# Designing a minibinder for a pyridoxamine 5'-phosphate oxidase family protein

The target is a pyridoxamine 5'-phosphate oxidase family protein from the Rhizobium/Agrobacterium group, possibly a single domain of it.

Target sequence: MMQLRDMGEQDCLAFLAGHTRGHLACLGEKYPYIVPIQHAYEKDRLFIFSMPGLKIDLLRAHSPACVQVEEFGENRTWKSVLVQGTYDELTDTPARHDERLHAWSLLQKQPFWWEPGSLALNSESEDNPAPSIFFDISIDVVSGRQVV

The binder is a helical protein of 85 residues.

Starting binder sequence: MDEDLTVEELIERLYRILEREAEEFKGKNEIAYNLLKRAMELLRSPDPEVRMHALFLAYIFAQDLMKDEEERRELFRMVRRLARQ

Computed backbone of the complex, before any changes:
């Protein structure tokens, strides 16, 4: 019969490496703020692309955040991995330029990674193109559970 | 930018800009080179969603890596015009 099991660290990391979508949770003013994201996992970082908006404002004010990644299979099987980590913005500065470019190179391999920016491409504002934001969630703790 | 250019002429013009820029990075910044080559590959797709991927790669390239402000503004205009197609 199906059993609830904890996932070991290496299984959690392998799970993250095999998935590109999840939900980011960050500290809101009154309520937790949760949004869907796409990510690229490498080593101890989840790289993410975003445009300016509330999530970025909140993460800049409070860098601890969570990412949850899940998978539902047949016969009520599932896996869920939780990342507890820290927001690290990859600014377009000489010190961070190579990391930012690396994050971009990882993320662009996913077919729709650009969708958060689609409104910027359709904007009539010519004066100030919205900045592209690359960041990572640096993994502090990873844990997971599954039903097999 | 010439308002009379067709979509295909705009794609070709953008392609040539990306190609020129890719040659500047070849052997010097392999990640930038590969990103530009990826954008060039995707840009000529007849699939609008694949072209949107290419346009966004070009958009970020212009934002982060192009030095000439007039060329950057020109590229932004081409990308936005093509994105509306």
């Amino acid at each position: 019969m199906m059993q609830l099991r904890d996932m070991g660290e290496q299984d959690c990391l392998a799970f993250l490496a095999g998935h590109t979508r999840g939900h980011l949770a960050c500290l809101g003013e009154k309520y937790p703020y949760i949004v869907p994201i796409q990510h690229a996992y490498e080593k101890d970082r989840l790289f993410i692309f975003s445009m300016p908006g509330l999530k970025i404002d909140l993460l800049r004010a409070h860098s601890p955040a969570c990412v949850q990644v899940e998978e539902f299979g047949e016969n009520r099987t599932w896996k869920s991995v939780l990342v507890q980590g820290t927001y690290d913005e990859l600014t377009d500065t000489p010190a961070r330029h190579d990391e930012r470019l690396h994050a971009w190179s990882l993320l662009q391999k996913q077919p729709f990674w650009w969708e958060p920016g689609s409104l910027a491409l359709n904007s009539e504002s010519e004066d100030n193109p919205a900045p592209s934001i690359f960041f990572d969630i640096s993994i502090d703790v990873v844990s997971g559970r599954q039903v097999v | 930018m010439d308002e009379d250019l067709t979509v295909e002429e705009l794609i070709e013009r953008l392609y040539r800009i990306l190609e020129r820029e890719a040659e500047e990075f070849k052997g010097k910044n392999e990640i930038a080179y590969n990103l530009l080559k990826r954008a060039m590959e995707l840009l000529r797709s007849p699939d609008p969603e694949v072209r949107m991927h290419a346009l966004f790669l070009a958009y970020i390239f212009a934002q982060d890596l192009m030095k000439d402000e007039e060329e950057r503004r020109e590229l932004f205009r081409m990308v936005r015009r093509l994105a509306r197609q």

The site on the target includes helical residues such as Arg100, Trp104, Gln108, Trp113 and Trp114, the strand residues Phe49 and Phe134, and a loop stretch from Leu121 to Ser132. All structures and changes in binding described here come from computation, not experiment. Each candidate is made from, and compared with, the working design, the best one so far.

## Arg38→Ala and Ala83→Gln

What happens when the binder takes Arg38→Ala in helix 2 and Ala83→Gln in helix 4?

The candidate is less likely to bind, by the model, and is set aside. Arg38 originally grazes the target's Gln108, and Ala83 its Leu121 and Asn122. The candidate cannot be placed reliably on the target, so its contacts offer no explanation.

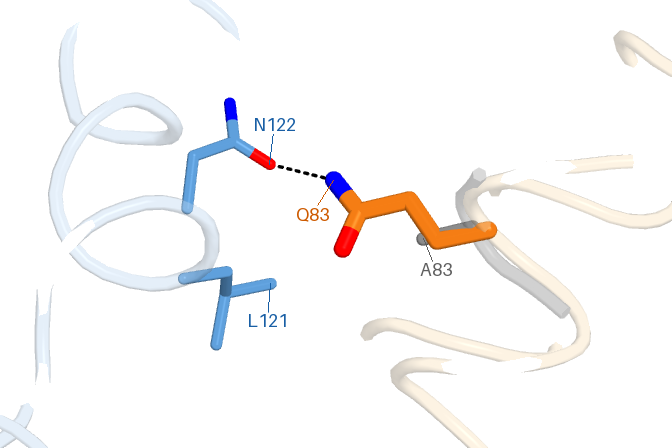
Ala83→Gln near the target's Leu121 and Asn122, with the old side chain gray, the new one orange and target residues blue. Only one of the repeated predictions is pictured each time, with dashes for its possible hydrogen bonds; the description keeps to bonds found in a majority of the models.

## Arg44→Lys and Asp64→Phe

How does the binder fare with Arg44→Lys in helix 2 and Asp64→Phe in helix 3?

The modelled interaction gets stronger, and both substitutions enter the working design. Neither arginine nor lysine at 44 makes steady contact. Asp64 forms a salt bridge with the target's Arg100 but lies near the like-charged Asp92. Phe64 instead rests against Arg100, Trp104, Ser132 and Phe134. Trading repulsion for nonpolar contact plausibly outweighs the lost salt bridge, although neither substitution is tested alone.

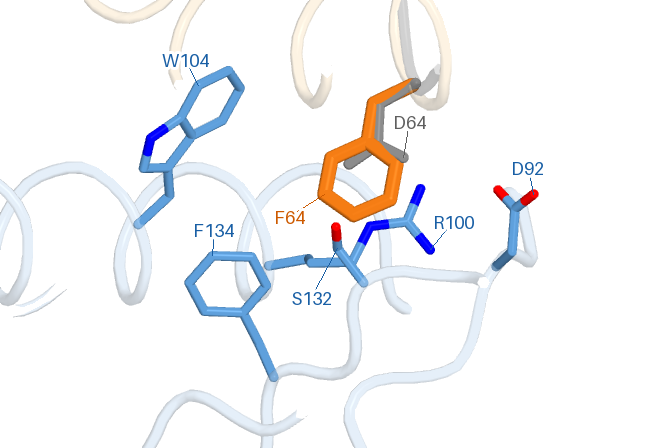
Asp64→Phe among the target's Asp92, Arg100, Trp104, Ser132 and Phe134.

## His53→Lys and Phe61→Tyr

What do His53→Lys and Phe61→Tyr, both in binder helix 3, do together?

The pair is predicted to be harmful and is dropped. His53 lies against the target's Trp113 and Trp114, hydrogen-bonding to Trp113. Lys53 keeps Trp114 but leaves Trp113, bonding to the backbone of Gln108 and Gln110. Either ring at 61 only brushes the target's Trp104. A charge beside tryptophans may be costly, but the added hydroxyl could also matter.

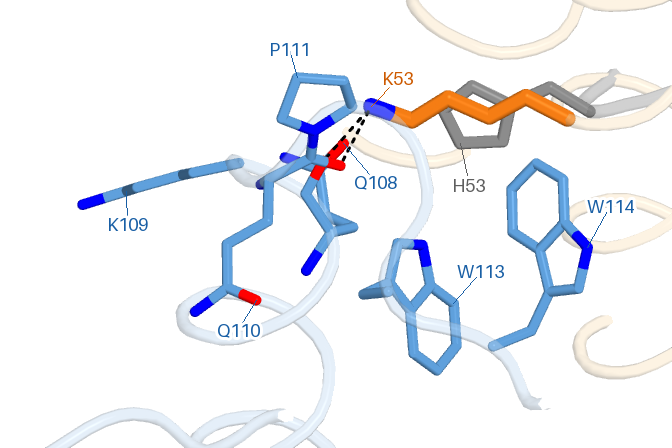
His53→Lys beside the target's Gln108, Gln110, Trp113 and Trp114.

## Ile60→Leu and Gln63→Trp

What follows from Ile60→Leu and Gln63→Trp in binder helix 3?

This is a much poorer predicted binder, and the working design stands. Leu60 keeps isoleucine's contacts with the target's Trp104, Trp113 and Phe134 but loses Ser132. Gln63 hydrogen-bonds to the target's Ala130 backbone and to Ser132, whereas Trp63 merely leans on Pro129 and Pro131. The binder's Phe64 also loses Trp104. Lost loop bonds and altered packing may both contribute.

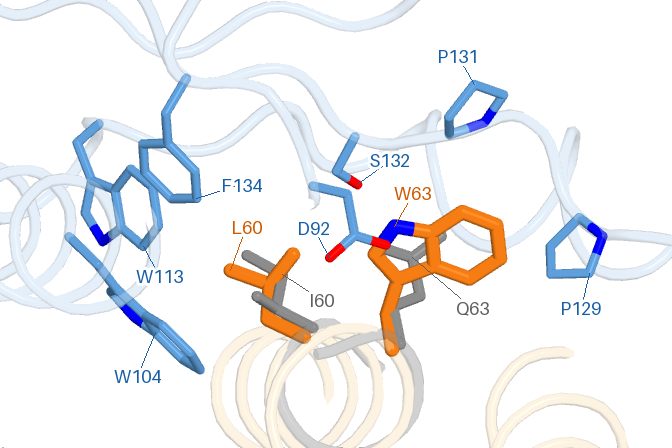
Ile60→Leu and Gln63→Trp with the target's Trp104, Trp113, Pro129, Pro131, Ser132 and Phe134.

## Ile60→His and Phe64→Gln

How do the polar substitutions Ile60→His and Phe64→Gln affect binder helix 3?

By the model, binding becomes far less likely, so neither is kept. Both original residues press against the target's Trp104, Ser132 and Phe134. The model finds no trustworthy arrangement for the new complex, but polar groups would presumably suit this aromatic patch poorly.

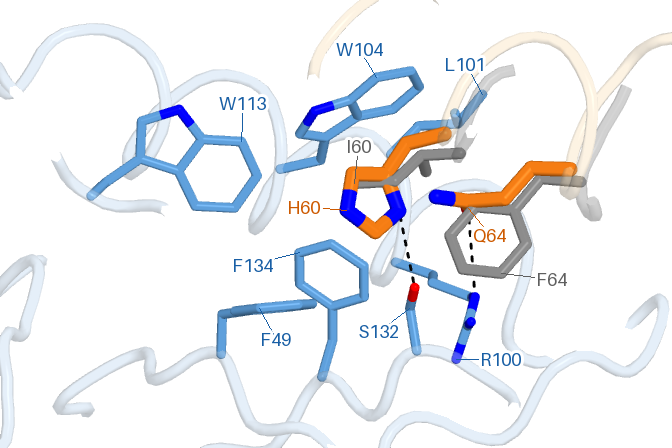
Ile60→His and Phe64→Gln near the target's Arg100, Trp104, Trp113 and Phe134.

## Leu35→Phe

What is the effect of Leu35→Phe in binder helix 2?

The candidate is expected to be a much weaker binder and is discarded. Both side chains meet the target's Trp104 and Gln108, so the contacts do not explain the drop. The larger, more rigid ring may fit awkwardly against the target helix.

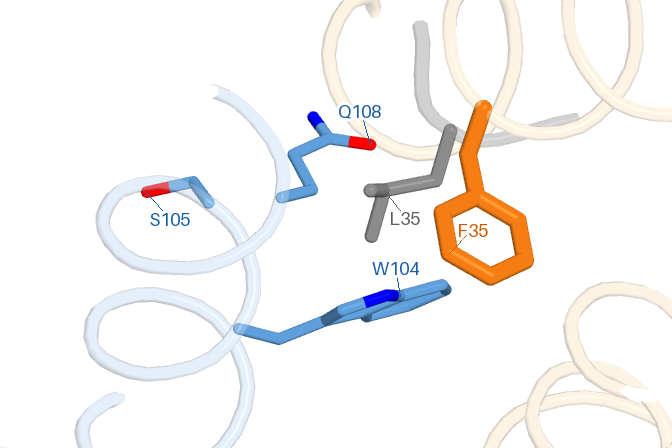
Leu35→Phe facing the target's Trp104, Ser105 and Gln108.

## Gln63→Arg and Phe76→Gln

What comes of pairing Gln63→Arg in binder helix 3 with Phe76→Gln in helix 4?

The modelled interaction gets far weaker, and the pair is dropped. Arg63 still bonds to the target's Ala130 backbone and lies along Pro129 and Pro131, but loses glutamine's bonds to Ser132. Gln76 gives up phenylalanine's contact with Pro129, and the binder's Tyr59 loses its bond to Ala130. Both substitutions plausibly loosen the hold on this loop.

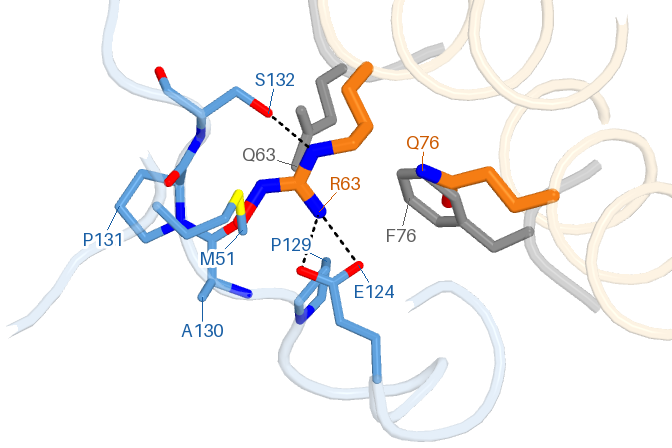
Gln63→Arg and Phe76→Gln along the target's Pro129, Ala130, Pro131 and Ser132.

## Asn29→Phe

How does the design respond to Asn29→Phe, in a binder loop?

The substitution is predicted to be very harmful and is not kept. Asn29 skims the target's Leu101, while Phe29 finds no steady partner. The binder shifts, parting its Leu35 and Arg38 from the target's Gln108, and its Met52 from Trp114. Asparagine may help shape the loop that positions helix 2.

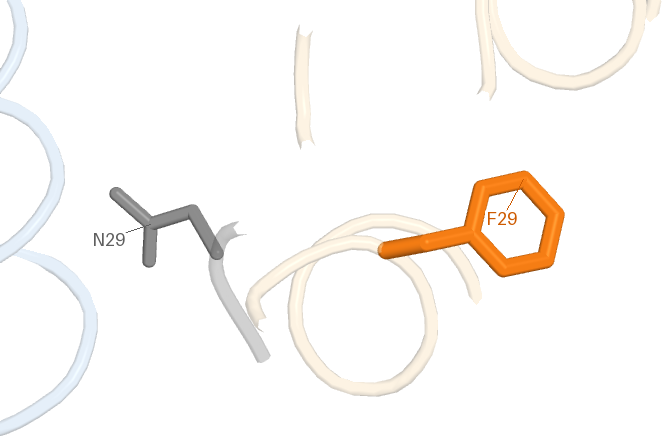
Asn29→Phe, with the old binder laid onto the new pose and no target residue close enough to draw.

## Glu49→Arg and Phe64→Tyr

What changes with Glu49→Arg and Phe64→Tyr in binder helix 3?

The result is a poorer predicted binder, so the working design stays. Position 49 has only glancing contact with the target's Phe112 and Trp114, whichever charge it carries. Tyr64 sits against the target's Asp92 and Arg100, abandoning Trp104, Ser132 and Phe134. Its hydroxyl may draw the ring out of the aromatic patch, though the charge reversal could contribute.

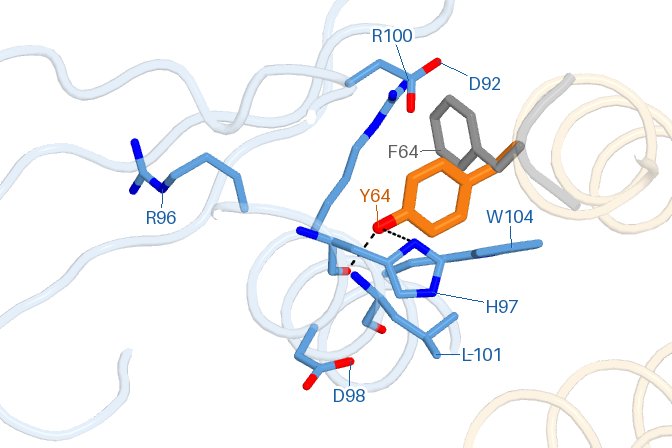
Phe64→Tyr near the target's Asp92, Arg100 and Trp104.

## Glu49→Tyr and Tyr59→Phe

Where do Glu49→Tyr and Tyr59→Phe in binder helix 3 leave the design?

The modelled interaction is about the same, and neither is carried forward. Tyr49 makes fuller contact with the target's Phe112 and Trp114 and hydrogen-bonds to Glu115. Phe59 keeps the target's Leu121 and Pro129 but, lacking a hydroxyl, loses the bond to the Ala130 backbone. A gain and a loss may cancel, or both may be minor.

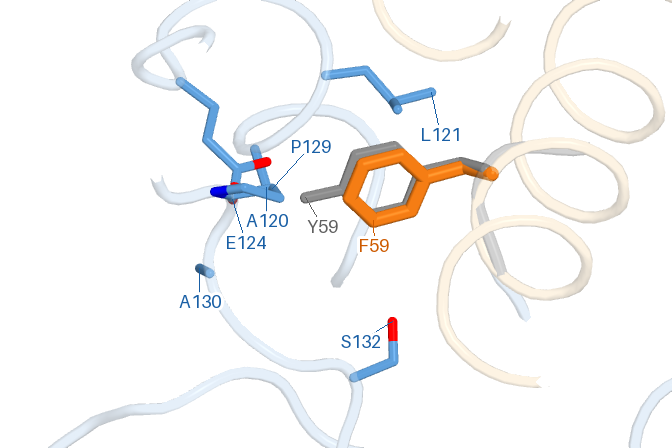
Tyr59→Phe beside the target's Leu121, Pro129 and Ala130.

## Phe56→Met

What does Phe56→Met do in the middle of binder helix 3?

The candidate is expected to be a stronger binder and becomes the working design. Phe56 touches the target's Phe49, Trp113, Trp114, Gly117 and Leu121. Met56 keeps only Phe49, Trp114 and Leu121, while the binder's Leu57 regains contact with the target's Gln108. A slimmer, flexible side chain may let the helix settle better, even with fewer partners.

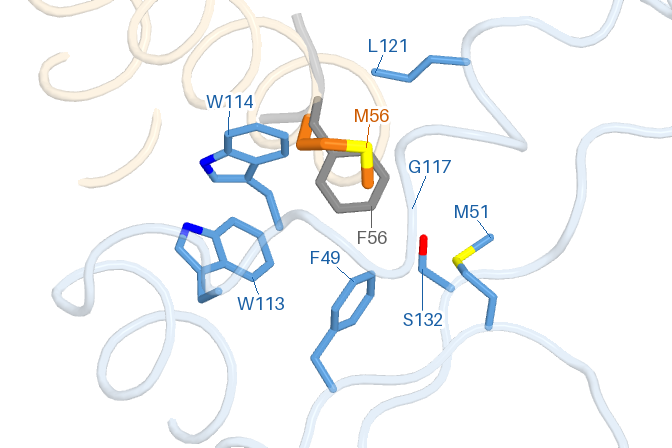
Phe56→Met among the target's Phe49, Trp113, Trp114, Gly117 and Leu121.

## Ile60→Thr

How does Ile60→Thr, on its own, affect binder helix 3?

Binding is far less likely, by the model, and isoleucine stays. Thr60 touches and hydrogen-bonds to the target's Trp104 but loses Phe49, Trp113, Ser132 and Phe134. Threonine is branched like isoleucine yet smaller and polar, so it probably underfills this hydrophobic pocket.

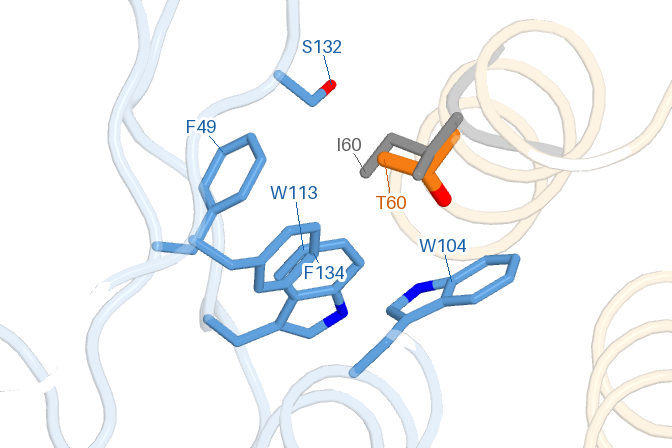
Ile60→Thr amid the target's Phe49, Trp104, Trp113, Ser132 and Phe134.

## His53→Ala and Leu57→Ile

What results from His53→Ala and Leu57→Ile in binder helix 3?

The pair is predicted to be helpful, and both join the working design. Ala53 keeps contact with the target's Trp114 but gives up histidine's hydrogen bonds to Trp113 and the Gln108 backbone. Ile57, like leucine, meets the target's Trp104 and Gln108. The contacts show no obvious gain. Since Lys53 appeared in a poorer predicted binder, a small nonpolar residue may fit best here, but Ile57 could equally be responsible.

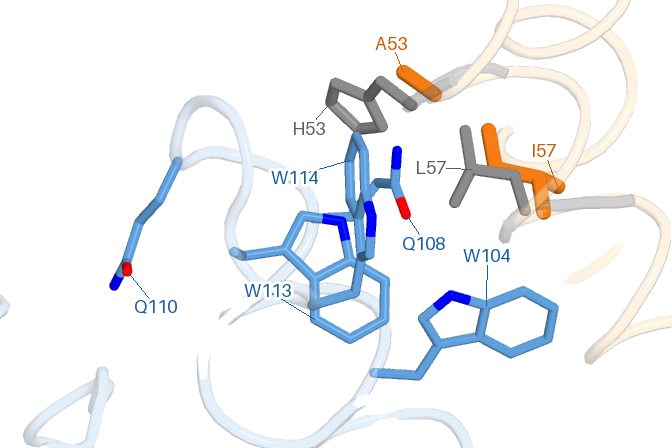
His53→Ala and Leu57→Ile against the target's Trp104, Gln108, Trp113 and Trp114.

## Gln63→Glu and Arg80→Tyr

What happens with Gln63→Glu in binder helix 3 and Arg80→Tyr in helix 4?

Predicted binding is essentially unchanged, and the working design stands. Glu63, shaped like glutamine, keeps the bonds to the target's Ser132 but not to Ala130. Tyr80 extends arginine's contact with the target's Leu121 to Ser125, Glu126 and Pro129. Unlike tryptophan or arginine at 63, glutamate preserves the link to Ser132, which may explain why it is tolerated in this pair.

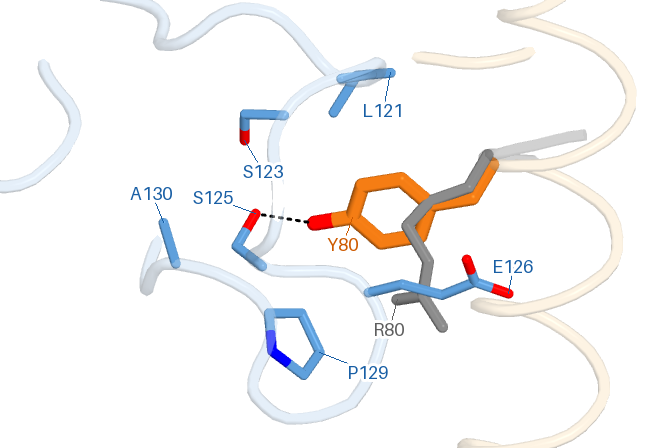
Arg80→Tyr along the target's Leu121, Ser125, Glu126 and Pro129.

## Ile60→Thr and Phe76→Tyr

How does Ile60→Thr in binder helix 3 fare alongside Phe76→Tyr in helix 4?

The modelled interaction gets weaker, and both are dropped. Thr60 keeps the target's Trp104, Ser132 and Phe134 but loses Trp113. It hydrogen-bonds to Ser132, while the binder's Gln63 loses its bond to that side chain. Either ring at 76 rests on the target's Pro129. Given its earlier result alone, threonine is the likelier cause.

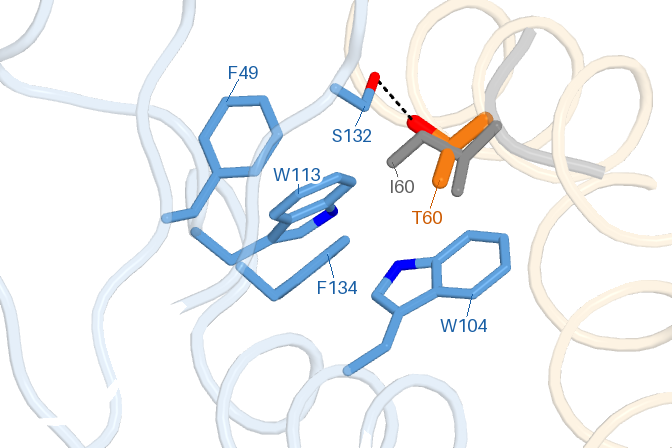
Ile60→Thr with the target's Trp104, Trp113, Ser132 and Phe134.

## Ile60→Thr and Arg80→Tyr

What about Ile60→Thr in binder helix 3 combined with Arg80→Tyr in helix 4?

This candidate is expected to be a far weaker binder and is set aside. Thr60 again bonds to the target's Ser132 and loses Trp113. Tyr80 spreads from the target's Leu121 to Glu124, Glu126 and Pro129. Extra loop contact apparently cannot offset a poorly filled pocket.

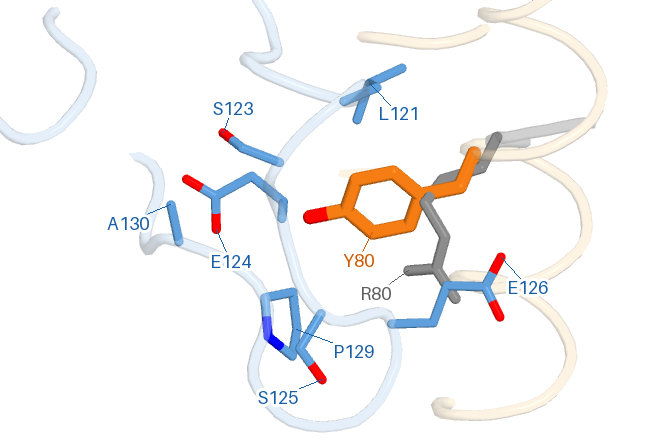
Arg80→Tyr beside the target's Leu121, Glu124, Glu126 and Pro129.

## What the target wants from a binder

The best design carries Arg44→Lys, His53→Ala, Phe56→Met, Leu57→Ile and Asp64→Phe. It is a far better predicted binder than the start, with a confidently modelled interface.

Final binder sequence: MDEDLTVEELIERLYRILEREAEEFKGKNEIAYNLLKRAMELLKSPDPEVRMAALMIAYIFAQFLMKDEEERRELFRMVRRLARQ

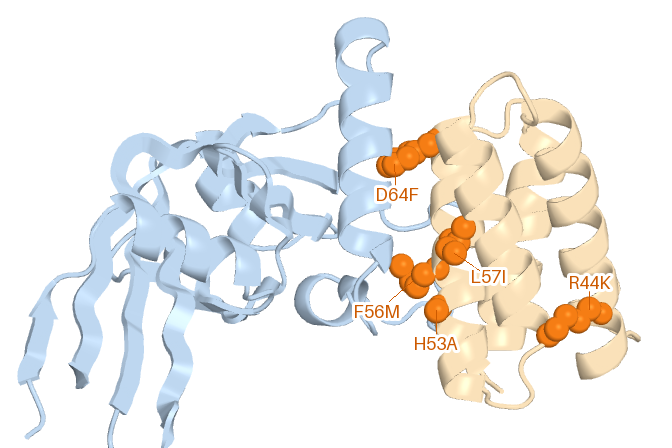
The final complex, with the target pale blue, the binder pale orange and side chains that differ from the start as orange spheres.

The predictions favor a largely nonpolar face on binder helix 3. Ile60 and Phe64 cover the target's Trp104 and Phe134, and flexible Met56 fits among its Phe49, Trp114 and Leu121. Small Ala53 and branched Ile57, supported only as a pair, meet the target's Trp114 and Trp104 respectively, with Leu35 adding contact from helix 2.

Along the target's loop, the predictions favor glutamine, or perhaps glutamate, at binder position 63 to hydrogen-bond with Ser132, and aromatic rings at 59 and 76 against Pro129.

They disfavor threonine at binder position 60 and phenylalanine at 29 or 35. Less certainly, because these come only from paired substitutions, they disfavor polar residues at 64, lysine at 53, leucine or histidine at 60, and large side chains at 63. Throughout, predicted binding seems to depend more on how well a side chain fits than on how many residues it touches.